Mutational analysis of a three-helix minibinder against an oxidoreductase domain protein

The target was NADP-dependent oxidoreductase domain-containing protein 1 from Otophysi, a large group of mostly freshwater fishes; the sequence used may be one domain of it.

Target sequence: MLENLNSLGFEAGLTEDEEECVCLRSRSVGLTVSGCAHAVFVCQLFSSLRKKSIFISENGSSSKTQHCVGILGGGNMGKQLAMVLLRVSSLEPRDINISTKRPETLEEITKMGIECYCDNIRLAKWADVLFLCVLPSHISQVCADLRSHLPTRCLVYSFPSAVPLNRLAVLLDHRFIIKPRYTFVSCGDVTKIWNLYSEVTAALRDNDVLAALVPLSMGGGLSLDKSWVSAVLYSLLNMCTAEKLGSHMALQLLNEMFKTRITGSNTFTVQSFVNSSSASALINSDE

Starting minibinder, 92 residues: MSEEIEEIEEEFDKQLDNLDEDDDEDEVIKLIQLIYKQFKANGGKPDDSLFIKLVEKLLSQGRLFLAIIVLLGWYFIVSLFEPNNDDDDDDE

Folding the sequences together gives this model.
Amino acid sequence: MLENLNSLGFEAGLTEDEEECVCLRSRSVGLTVSGCAHAVFVCQLFSSLRKKSIFISENGSSSKTQHCVGILGGGNMGKQLAMVLLRVSSLEPRDINISTKRPETLEEITKMGIECYCDNIRLAKWADVLFLCVLPSHISQVCADLRSHLPTRCLVYSFPSAVPLNRLAVLLDHRFIIKPRYTFVSCGDVTKIWNLYSEVTAALRDNDVLAALVPLSMGGGLSLDKSWVSAVLYSLLNMCTAEKLGSHMALQLLNEMFKTRITGSNTFTVQSFVNSSSASALINSDE
Amino acid sequence: MSEEIEEIEEEFDKQLDNLDEDDDEDEVIKLIQLIYKQFKANGGKPDDSLFIKLVEKLLSQGRLFLAIIVLLGWYFIVSLFEPNNDDDDDDE
């Protein structure tokens, strides 16, 4: 009924309570779609970086072609993310592990080849990128479990929750964290694009949905804080440092990743990151 | 090219010409939204001409961080828009 407001012509317009419920569901779906889309994009950027890093290394310093992706949490968010990663990115099932309390409930995902288990510490030690897909009520315990077990190279990617980034960093004793901040800037008709699909993979094939997910200029009543873009760029550079590449080579790799979209110009220089004070404050580490 | 697309491009060019280096990010966001309108009006087919104009304008103004954000937004669309051309092994 709610997804088809014009059905039957018996339309007795939605009450204020019913309109609020539709809006709240649209926001929840929009956060799931946006979170998965932006996470997939980050994984695609890292895949591109990894491929170029292997090519330059020549020593076979890494035998694997992809980063190890850990999903902590097997609820709706974790399942949708796993499905999107397999359908949209170049990750293969062997590149993804899930840790959840009841891994037996993930039978469809296990059949696709993703290893599912109940061991958050095993996941943390294995992952190069760790997605935190747990309920807010569980975040403190999960952080306590992970504390002292996260490799310094591991990027922690946390989805929207009540826990601020600075508190999350303290709880994990870990600095390498991306936590996107989404804000609802409107409700009503613009949010209906989130209700068109039940699966994130299907939503991402719709051009209107895809256009509403563009960072900085999101639609659908959602906005993404621009600090996410800075955090992603510095995460790419930090991954290059972990691969033992110098800052000059890291900048070269970034420019090669984007060069096909700007004719005749380099887009990234050392000055790009010196002049970006907000981005440098998010990721700077003392090495 | 449809009449709608021409109207969007005319409005884009007008707003781009009026973009001042001291303008806040909201004016850049309006230009990005016009690019989105063109993307939708063109059936979701990627056309990077307006993105390139915006990036070059921002670079000419010394606004490198915003130019980078616009580039990432475009790369986001391109990387997700063409999801699976390799599954076109037909059953012939």
């Amino acid at each position: 009924m709610l997804e088809n407001l014009n059905s039957l012509g018996f339309e007795a317009g939605l009450t204020e309570d019913e309109e609020e419920c539709v809006c709240l569901r649209s926001r929840s779906v929009g956060l799931t779609v946006s979170g998965c889309a932006h996470a997939v994009f980050v994984c695609q950027l890292f895949s591109s970086l990894r491929k170029k890093s292997i090519f330059i290394s020549e020593n076979g310093s890494s035998s694997k072609t992809q980063h190890c992706v850990g999903i902590l949490g097997g609820g709706n968010m974790g399942k949708q993310l796993a499905m999107v990663l397999l359908r949209v990115s170049s990750l293969e099932p062997r590149d993804i592990n899930i840790s959840t309390k009841r891994p037996e409930t993930l039978e469809e995902i296990t059949k696709m080849g993703i290893e599912c288990y109940c061991d958050n510490i095993r996941l943390a030690k294995w992952a190069d990128v760790l997605f935190l897909c747990v309920l807010p009520s569980h975040i403190s315990q999960v952080c306590a479990d992970l504390r002292s077990h996260l490799p310094t190279r591991c990027l922690v990617y946390s989805f929207p929750s009540a826990v601020p980034l600075n508190r999350l960093a303290v709880l994990l004793d870990h600095r390498f964290i991306i936590k996107p901040r989404y804000t609802f800037v409107s409700c009503g008709d613009v949010t209906k694009i989130w209700n068109l699909y039940s699966e994130v993979t299907a939503a991402l094939r719709d051009n209107d949905v895809l256009a509403a997910l563009v960072p900085l200029s999101m639609g659908g009543g959602l906005s993404l804080d621009k600090s996410w873009v800075s955090a992603v760029l510095y995460s790419l550079l930090n991954m290059c440092t972990a691969e033992k590449l110098g800052s000059h080579m890291a900048l070269q790799l970034l420019n090669e990743m984007f060069k096909t979209r700007i004719t005749g110009s380099n887009t990234f220089t050392v000055q790009s990151f010196v002049n970006s004070s907000s981005a440098s404050a998010l990721i700077n580490s003392d090495e | 090219m449809s009449e709608e697309i021409e109207e969007i491009e005319e409005e884009f060019d007008k707003q781009l010409d009026n973009l001042d280096e001291d303008d806040d990010e909201d004016e850049v966001i309006k230009l990005i939204q016009l690019i989105y309108k063109q993307f939708k009006a063109n059936g979701g087919k990627p056309d990077d001409s307006l993105f390139i104009k915006l990036v070059e304008k921002l670079l000419s103004q010394g606004r490198l961080f915003l130019a980078i954000i616009v580039l990432l937004g475009w790369y986001f669309i391109v990387s997700l828009f063409e999801p699976n051309n390799d599954d076109d092994d037909d059953d012939e």

The starting design met the target mainly through its helices 2 and 4, with helix 3 contributing less. Along helix 4, the binder's Leu72 and Tyr75 lay against target Phe41 and Phe258, Ile69 against Leu216 and Val229, and Phe76 against a nonpolar patch that included Ala37, Phe41, Leu210, Leu213 and Val214. Helix 2 added Ile29, Ile32, Tyr36 and Phe39, which faced target residues between Asn207 and Ser217. Charge framed this largely greasy surface: the binder's Glu25 paired with target Lys226, Lys40 with Asp208, and Asp48 with Arg261. All structures and outcomes described here came from computer prediction, not measurement, and may not reflect real binding. Each mutant was compared with the reference, the best design up to that point.

The first mutant combined E25N, I32V, I52F and L72D. In the reference, Glu25 held its salt bridge to target Lys226, Ile32 touched Leu216 and Ser217, Ile52 made only slight contact with Arg261, and Leu72 sat against Phe41, Val229 and Phe258. The mutant ranked far worse, and the reference was kept. The model no longer placed the binder with confidence, so no new contacts could be read. A charged aspartate among nonpolar target residues probably contributed, but the four mutations were not separated.

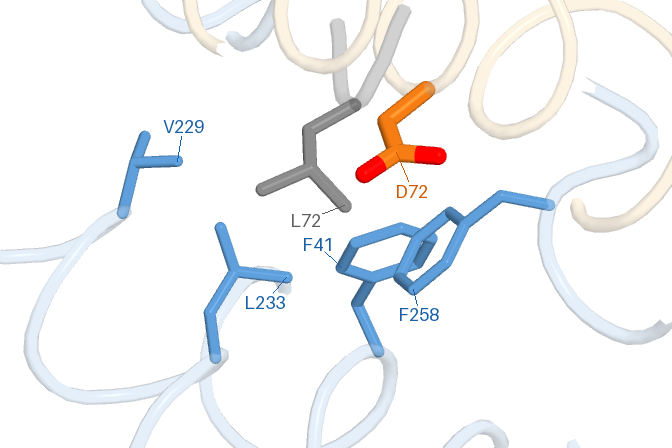
Close-up of L72D with target Phe41, Val229, Leu233 and Phe258; the old side chain is gray, the new one orange and the target's residues blue. Throughout, dashed lines are the polar contacts of just the one model drawn; only those that persist from model to model count as bonds in the text.

The next mutant carried I69L alone. Ile69, on helix 4, rested on target Leu216 and Val229. The mutant was predicted to bind worse than the reference, which stayed in place. Again the binder could not be placed with confidence. Leucine is as large and as greasy as isoleucine, so the difference may lie in side-chain shape, though no contacts were available to show it.

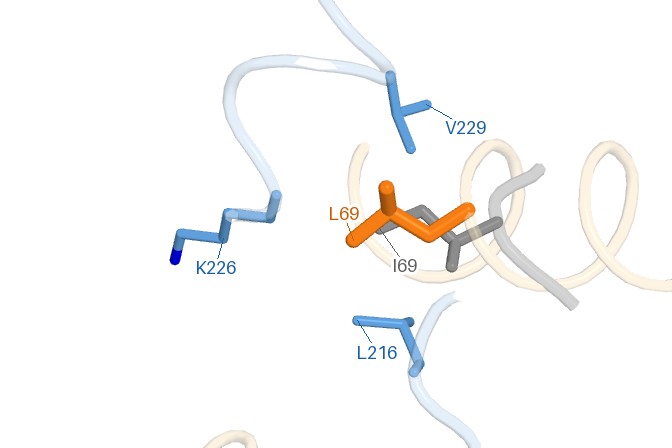
Close-up of I69L with target Leu216, Lys226 and Val229.

I29S was then tested on helix 2, where Ile29 packed against target Leu216. The mutant ranked level with the reference and was not carried forward. Ser29 hydrogen-bonded to the backbone of Leu216 and touched Ser217, so a polar contact may have made up for the lost greasy one.

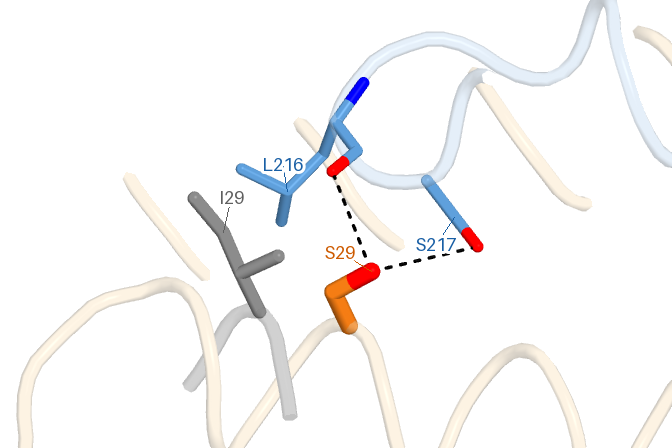
Close-up of I29S with target Leu216 and Ser217.

Y75E and S79T were introduced together on helix 4. Tyr75 packed on target Phe41, Leu45 and Phe258, while Ser79 made only light contact with Phe41 and Gln44. The double mutant was predicted to bind more tightly and became the new reference. Glu75 kept Phe41 and Phe258 and formed a salt bridge with Arg261, and Thr79 packed more fully on Phe41 and Gln44. The new charge pairing is a plausible source of the gain, but the two mutations were not tested apart.

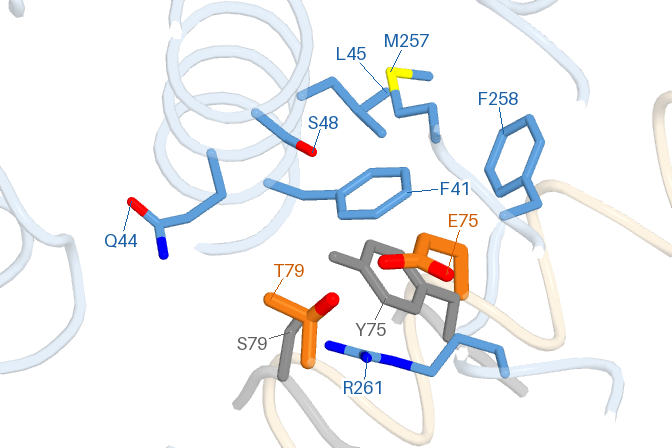
Close-up of Y75E and S79T with target Phe41, Gln44, Leu45, Ser48, Met257, Phe258 and Arg261.

The following mutant joined E25D, Y36F, E56N and E75Y. Glu25 packed on and paired with target Lys226; Tyr36 touched Val214 and hydrogen-bonded to Ser217; Glu56 lay near Asn266 with little contact; Glu75 held Arg261. This mutant was predicted to bind more weakly, and the reference was retained. Asp25 kept its salt bridge but lost its packing, Phe36 kept only Val214, and Asn56 made slight contacts. Tyr75 regained Leu45 and hydrogen-bonded to Ser48. Losing the Glu75 salt bridge may have mattered, but any of the four could be responsible.

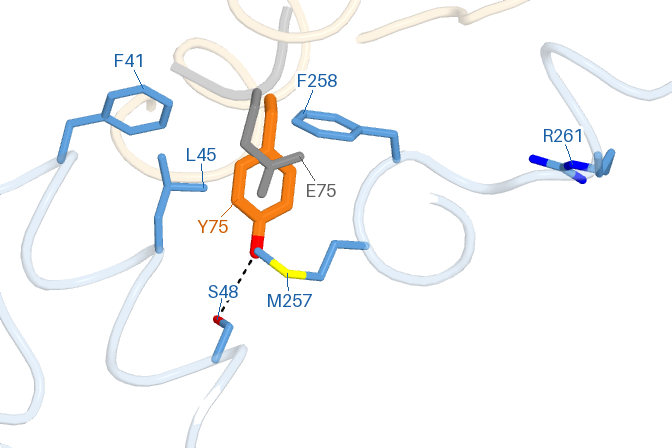
Close-up of E75Y with target Phe41, Leu45, Ser48, Met257, Phe258 and Arg261.

L72V shortened a side chain at the center of helix 4, where Leu72 packed on target Phe41, Val229 and Phe258. The mutant ranked better and was adopted as the reference. Val72 kept all three contacts and added Leu233, while nearby Ile68 gave up its own contact with Leu233. A smaller nonpolar side chain apparently suited this crowded spot.

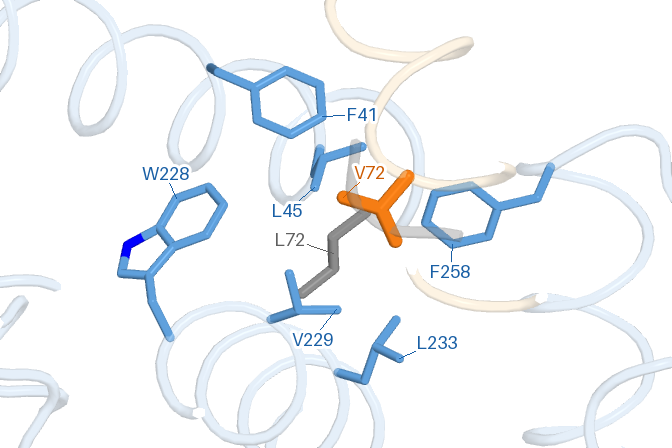
Close-up of L72V with target Phe41, Leu45, Trp228, Val229, Leu233 and Phe258.

I29L was paired with E82T. Ile29 packed on target Leu216 and Ser217, and the backbone of Glu82, near the end of helix 4, hydrogen-bonded to Asn207. The pair was predicted to destabilize the complex, so the reference did not change. Leu29 kept Ser217 but lost Leu216, and the backbone bond at residue 82 survived. The lost packing is a possible cause, though E82T cannot be excluded.

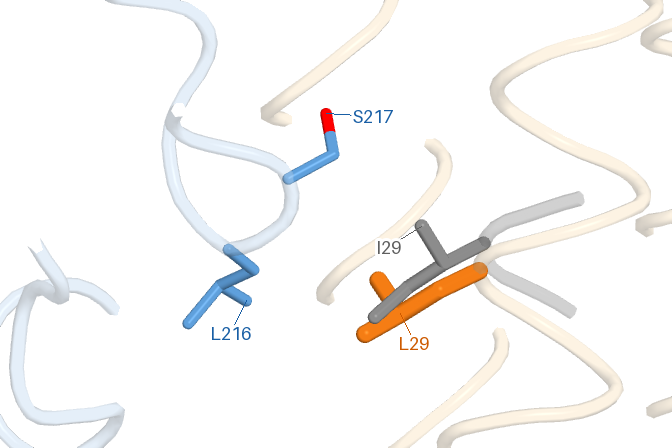
Close-up of I29L with target Leu216 and Ser217.

Four mutations came next: K40V, L59V, F65E and L80M. Lys40 formed a salt bridge with target Asp208, Leu59 lay lightly near Ser265 and Thr267, Phe65 hardly met Lys226 and Ser230, and Leu80 packed on Val40 and Leu210. Together they were predicted to stabilize the complex, and the mutant became the reference. Val40 packed on Asn207 and Asp208 without the salt bridge, Val59 reached Thr263, and Glu65 still made little contact. Met80 covered Ala37, Val40, Phe41 and Val88. Its broader nonpolar contact may have helped, but the gain belongs to the set.

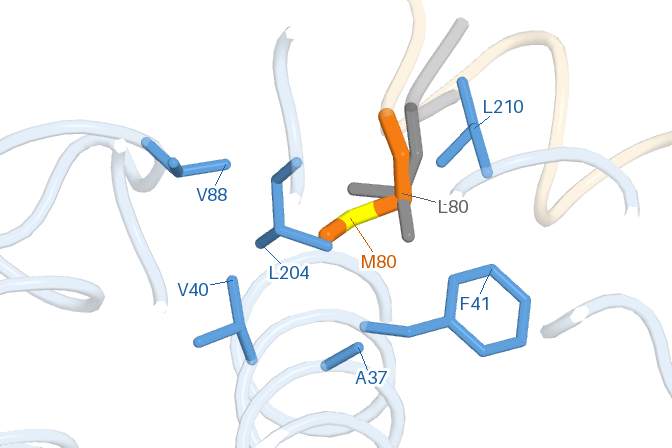
Close-up of L80M with target Ala37, Val40, Phe41, Val88, Leu204 and Leu210.

The next mutant held E25D, I29R, E65D and L71T. Glu25 paired with target Lys226, Ile29 packed on Met218, Glu65 brushed Lys226, and Leu71 packed on Thr260. It was predicted to bind about as well as the reference, which was kept. The binder shifted in its predicted position. Asp25 kept the salt bridge, Arg29 hydrogen-bonded to the backbone of Leu216, Asp65 lost steady contact, and Thr71 moved to Phe258. With the whole binder displaced, the contacts do not show which changes offset one another.

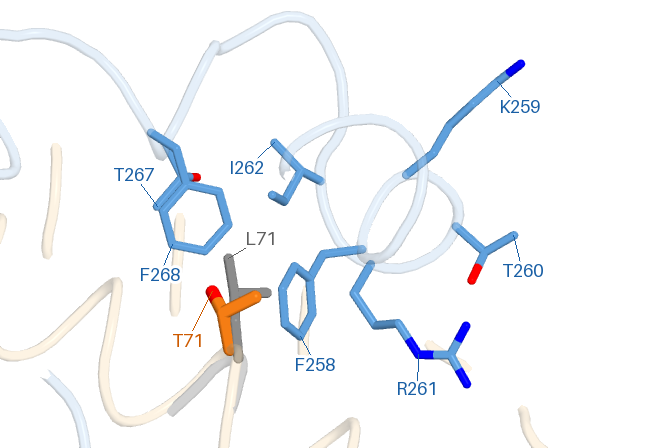
Close-up of L71T with target Phe258, Lys259, Thr260, Arg261, Ile262, Thr267 and Phe268.

E65F and L71M were then combined. Glu65 had only a glancing contact with target Lys226, and Leu71 packed on Thr260. The mutant ranked worse and was set aside. Phe65 packed on Lys226 and Ser276, and Met71 stayed on Thr260, yet Phe39 lost Asn207, Val40 lost Asp208 and Gln33 lost its hydrogen bond to the backbone of Ser217. These losses on helix 2 may have outweighed the added packing.

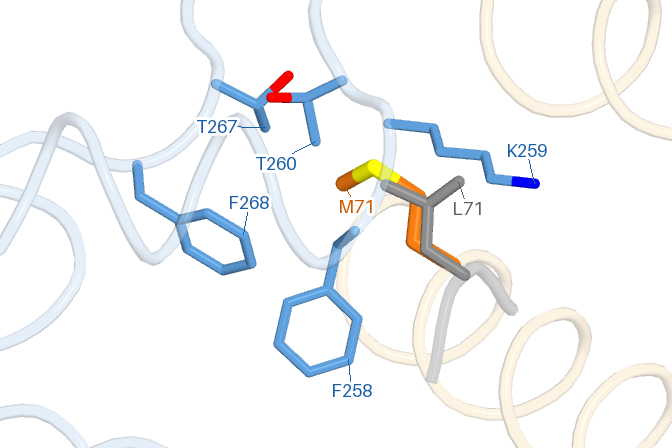
Close-up of L71M with target Phe258, Lys259, Thr260, Thr267 and Phe268.

P83L changed a residue near the end of helix 4 that had no steady contact with the target. The mutant was predicted to bind better and became the reference. Leu83 packed on target Gln44 and Val88, Met80 moved from Val40 and Phe41 to Leu204, and Asn84 hydrogen-bonded to the backbone of Leu204. The larger nonpolar side chain probably helped by covering surface that proline had left open.

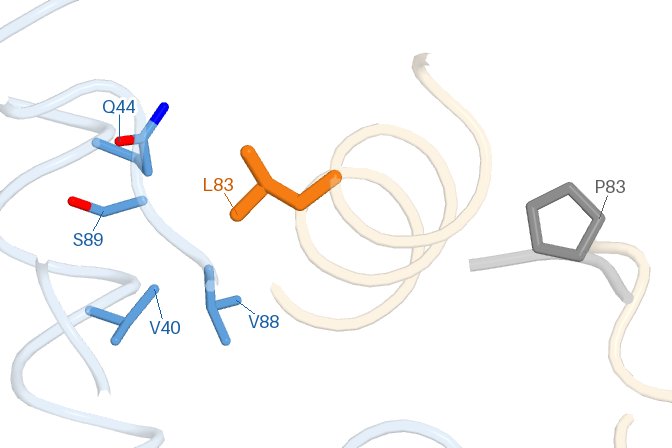
Close-up of P83L with target Val40, Gln44, Val88 and Ser89, the old binder laid onto the new pose.

D26E and G44Y were made together. Asp26, on helix 2, had no steady target contact, and Gly44, in the loop after it, only grazed Asn207. The pair was predicted to bind worse, leaving the reference as it was. Glu26 remained without contact. Tyr44 packed on Asn207, but Phe39 and Val40 lost that residue, and Val40 also lost Asp208. The bulky tyrosine may have displaced these neighbors.

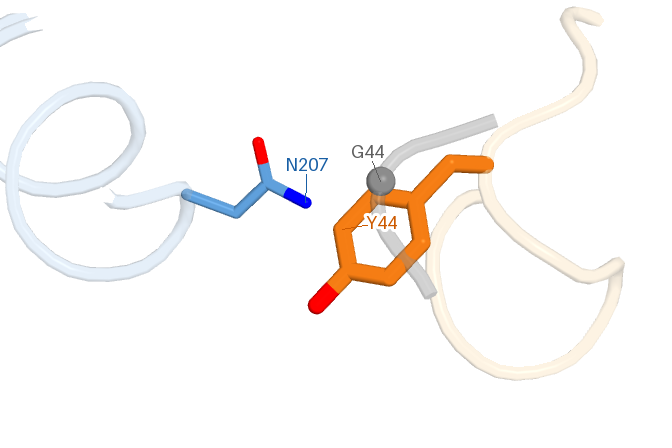
Close-up of G44Y with target Asn207.

Y36F was tested alone on helix 2, where Tyr36 packed on target Val214. The mutant ranked worse, and the reference remained. Phe36 made the same contact. The only chemical difference is the missing hydroxyl, but it had no listed partner in this reference, so the contacts do not explain the result.

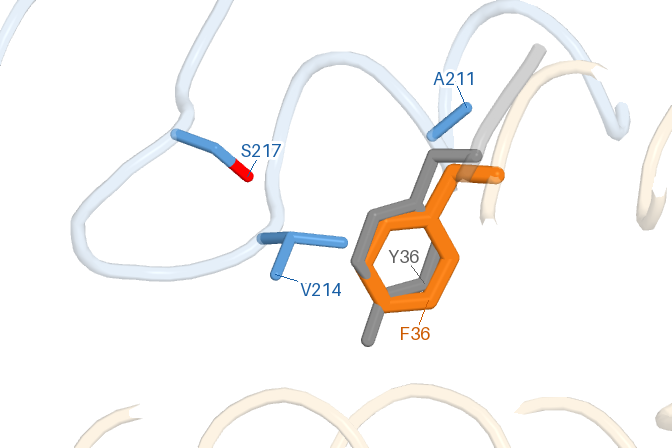
Close-up of Y36F with target Ala211, Val214 and Ser217.

I68V and L83F were joined on helix 4. Ile68 packed on target Phe268 and Phe273, and Leu83 on Gln44 and Val88. The mutant proved nearly indistinguishable from the reference in rank and was not adopted. Val68 kept only light contact, with Val229 and Leu233, whereas Phe83 held both earlier partners and added Ser89. Gains from the larger ring may have balanced losses at the smaller valine.

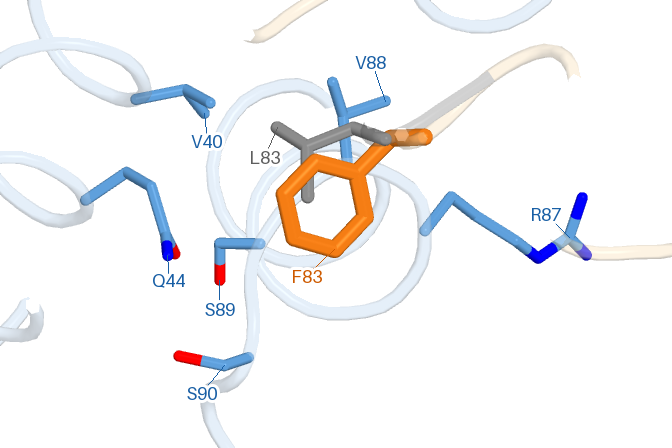
Close-up of L83F with target Val40, Gln44, Arg87, Val88, Ser89 and Ser90.

F76V altered the middle of helix 4, where Phe76 packed on target Ala37, His38, Phe41, Leu213 and Val214. The mutant was predicted to destabilize the complex greatly, and the reference was kept. Val76 touched only Phe41. The likely reason is size: valine is too small to cover the patch filled by the aromatic ring.

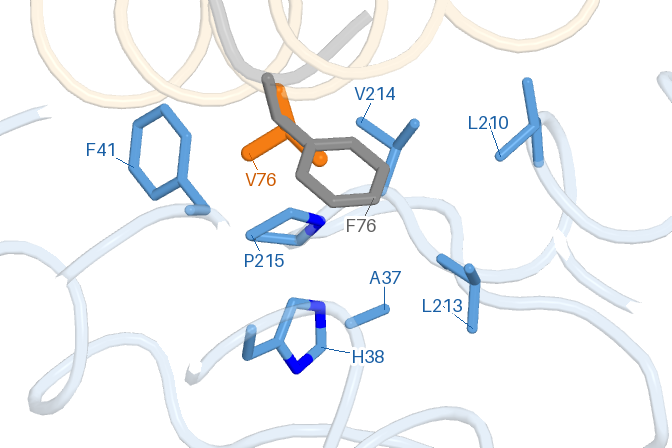
Close-up of F76V with target Ala37, His38, Phe41, Leu210, Leu213, Val214 and Pro215.

I69T returned to helix 4, where Ile69 packed on target Leu216, Lys226 and Val229. The mutant was predicted to bind as well as the reference, without displacing it. Thr69 kept Leu216 and Lys226 but lost Val229. Threonine and isoleucine both branch next to the backbone, unlike leucine, which may explain why this position accepted threonine.

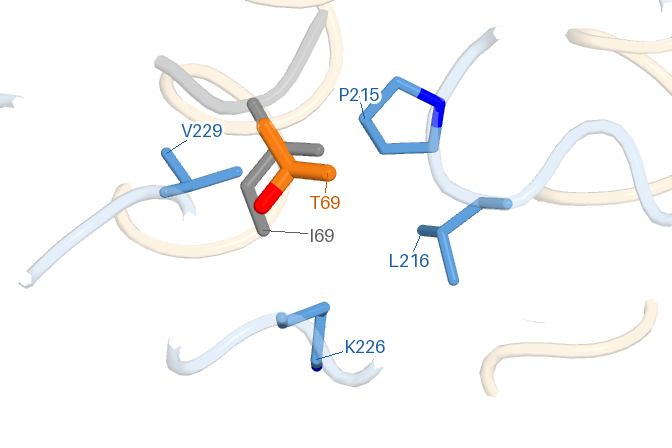
Close-up of I69T with target Pro215, Leu216, Lys226 and Val229.

The best design was therefore the P83L mutant, which also carried K40V, L59V, F65E, L72V, Y75E, S79T and L80M. It ranked far better than the starting design, and its interface was predicted with confidence.

Best design: MSEEIEEIEEEFDKQLDNLDEDDDEDEVIKLIQLIYKQFVANGGKPDDSLFIKLVEKLVSQGRLELAIIVLVGWEFIVTMFELNNDDDDDDE

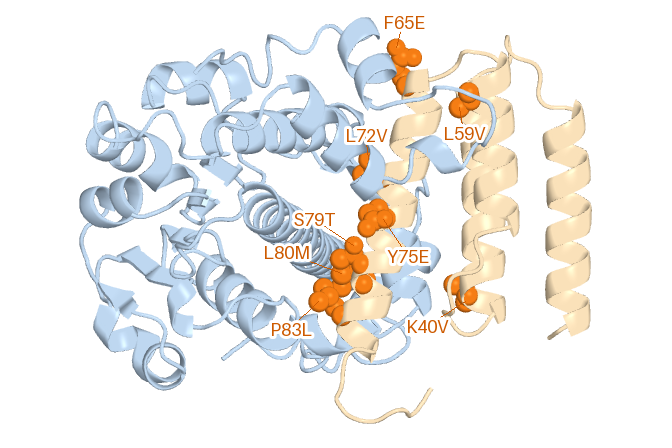
The whole final complex, with the target pale blue, the binder pale orange and the side chains that differ from the start shown as orange spheres.

The predictions favored a binder whose helix 4 lays a nonpolar face across this target. Position 76 needed a large aromatic side chain to fill the patch from Ala37 to Val214, and valine was far too small. Position 72, facing Phe41, Val229, Leu233 and Phe258, favored compact valine over leucine; aspartate there appeared in a failed combination and is best avoided. Position 69 suited isoleucine or threonine better than leucine, and position 83 favored leucine over proline, with phenylalanine a possible alternative.

Around this core, glutamate at 75 with threonine at 79 was favored as a pair. The salt bridge from Glu75 to Arg261 was absent from the final contacts, so its share remains unsure. Valine at 40, valine at 59, glutamate at 65 and methionine at 80 were supported only as a group. On helix 2, tyrosine was favored over phenylalanine at 36, and an acidic residue at 25 could pair with Lys226, though aspartate was never tested there alone. Position 29 was tolerant: serine ranked level alone and arginine did so in combination, while leucine appeared only in a weaker pair. Bulk at Gly44 is a risk, since the one mutant with tyrosine there ranked worse, though D26E came with it.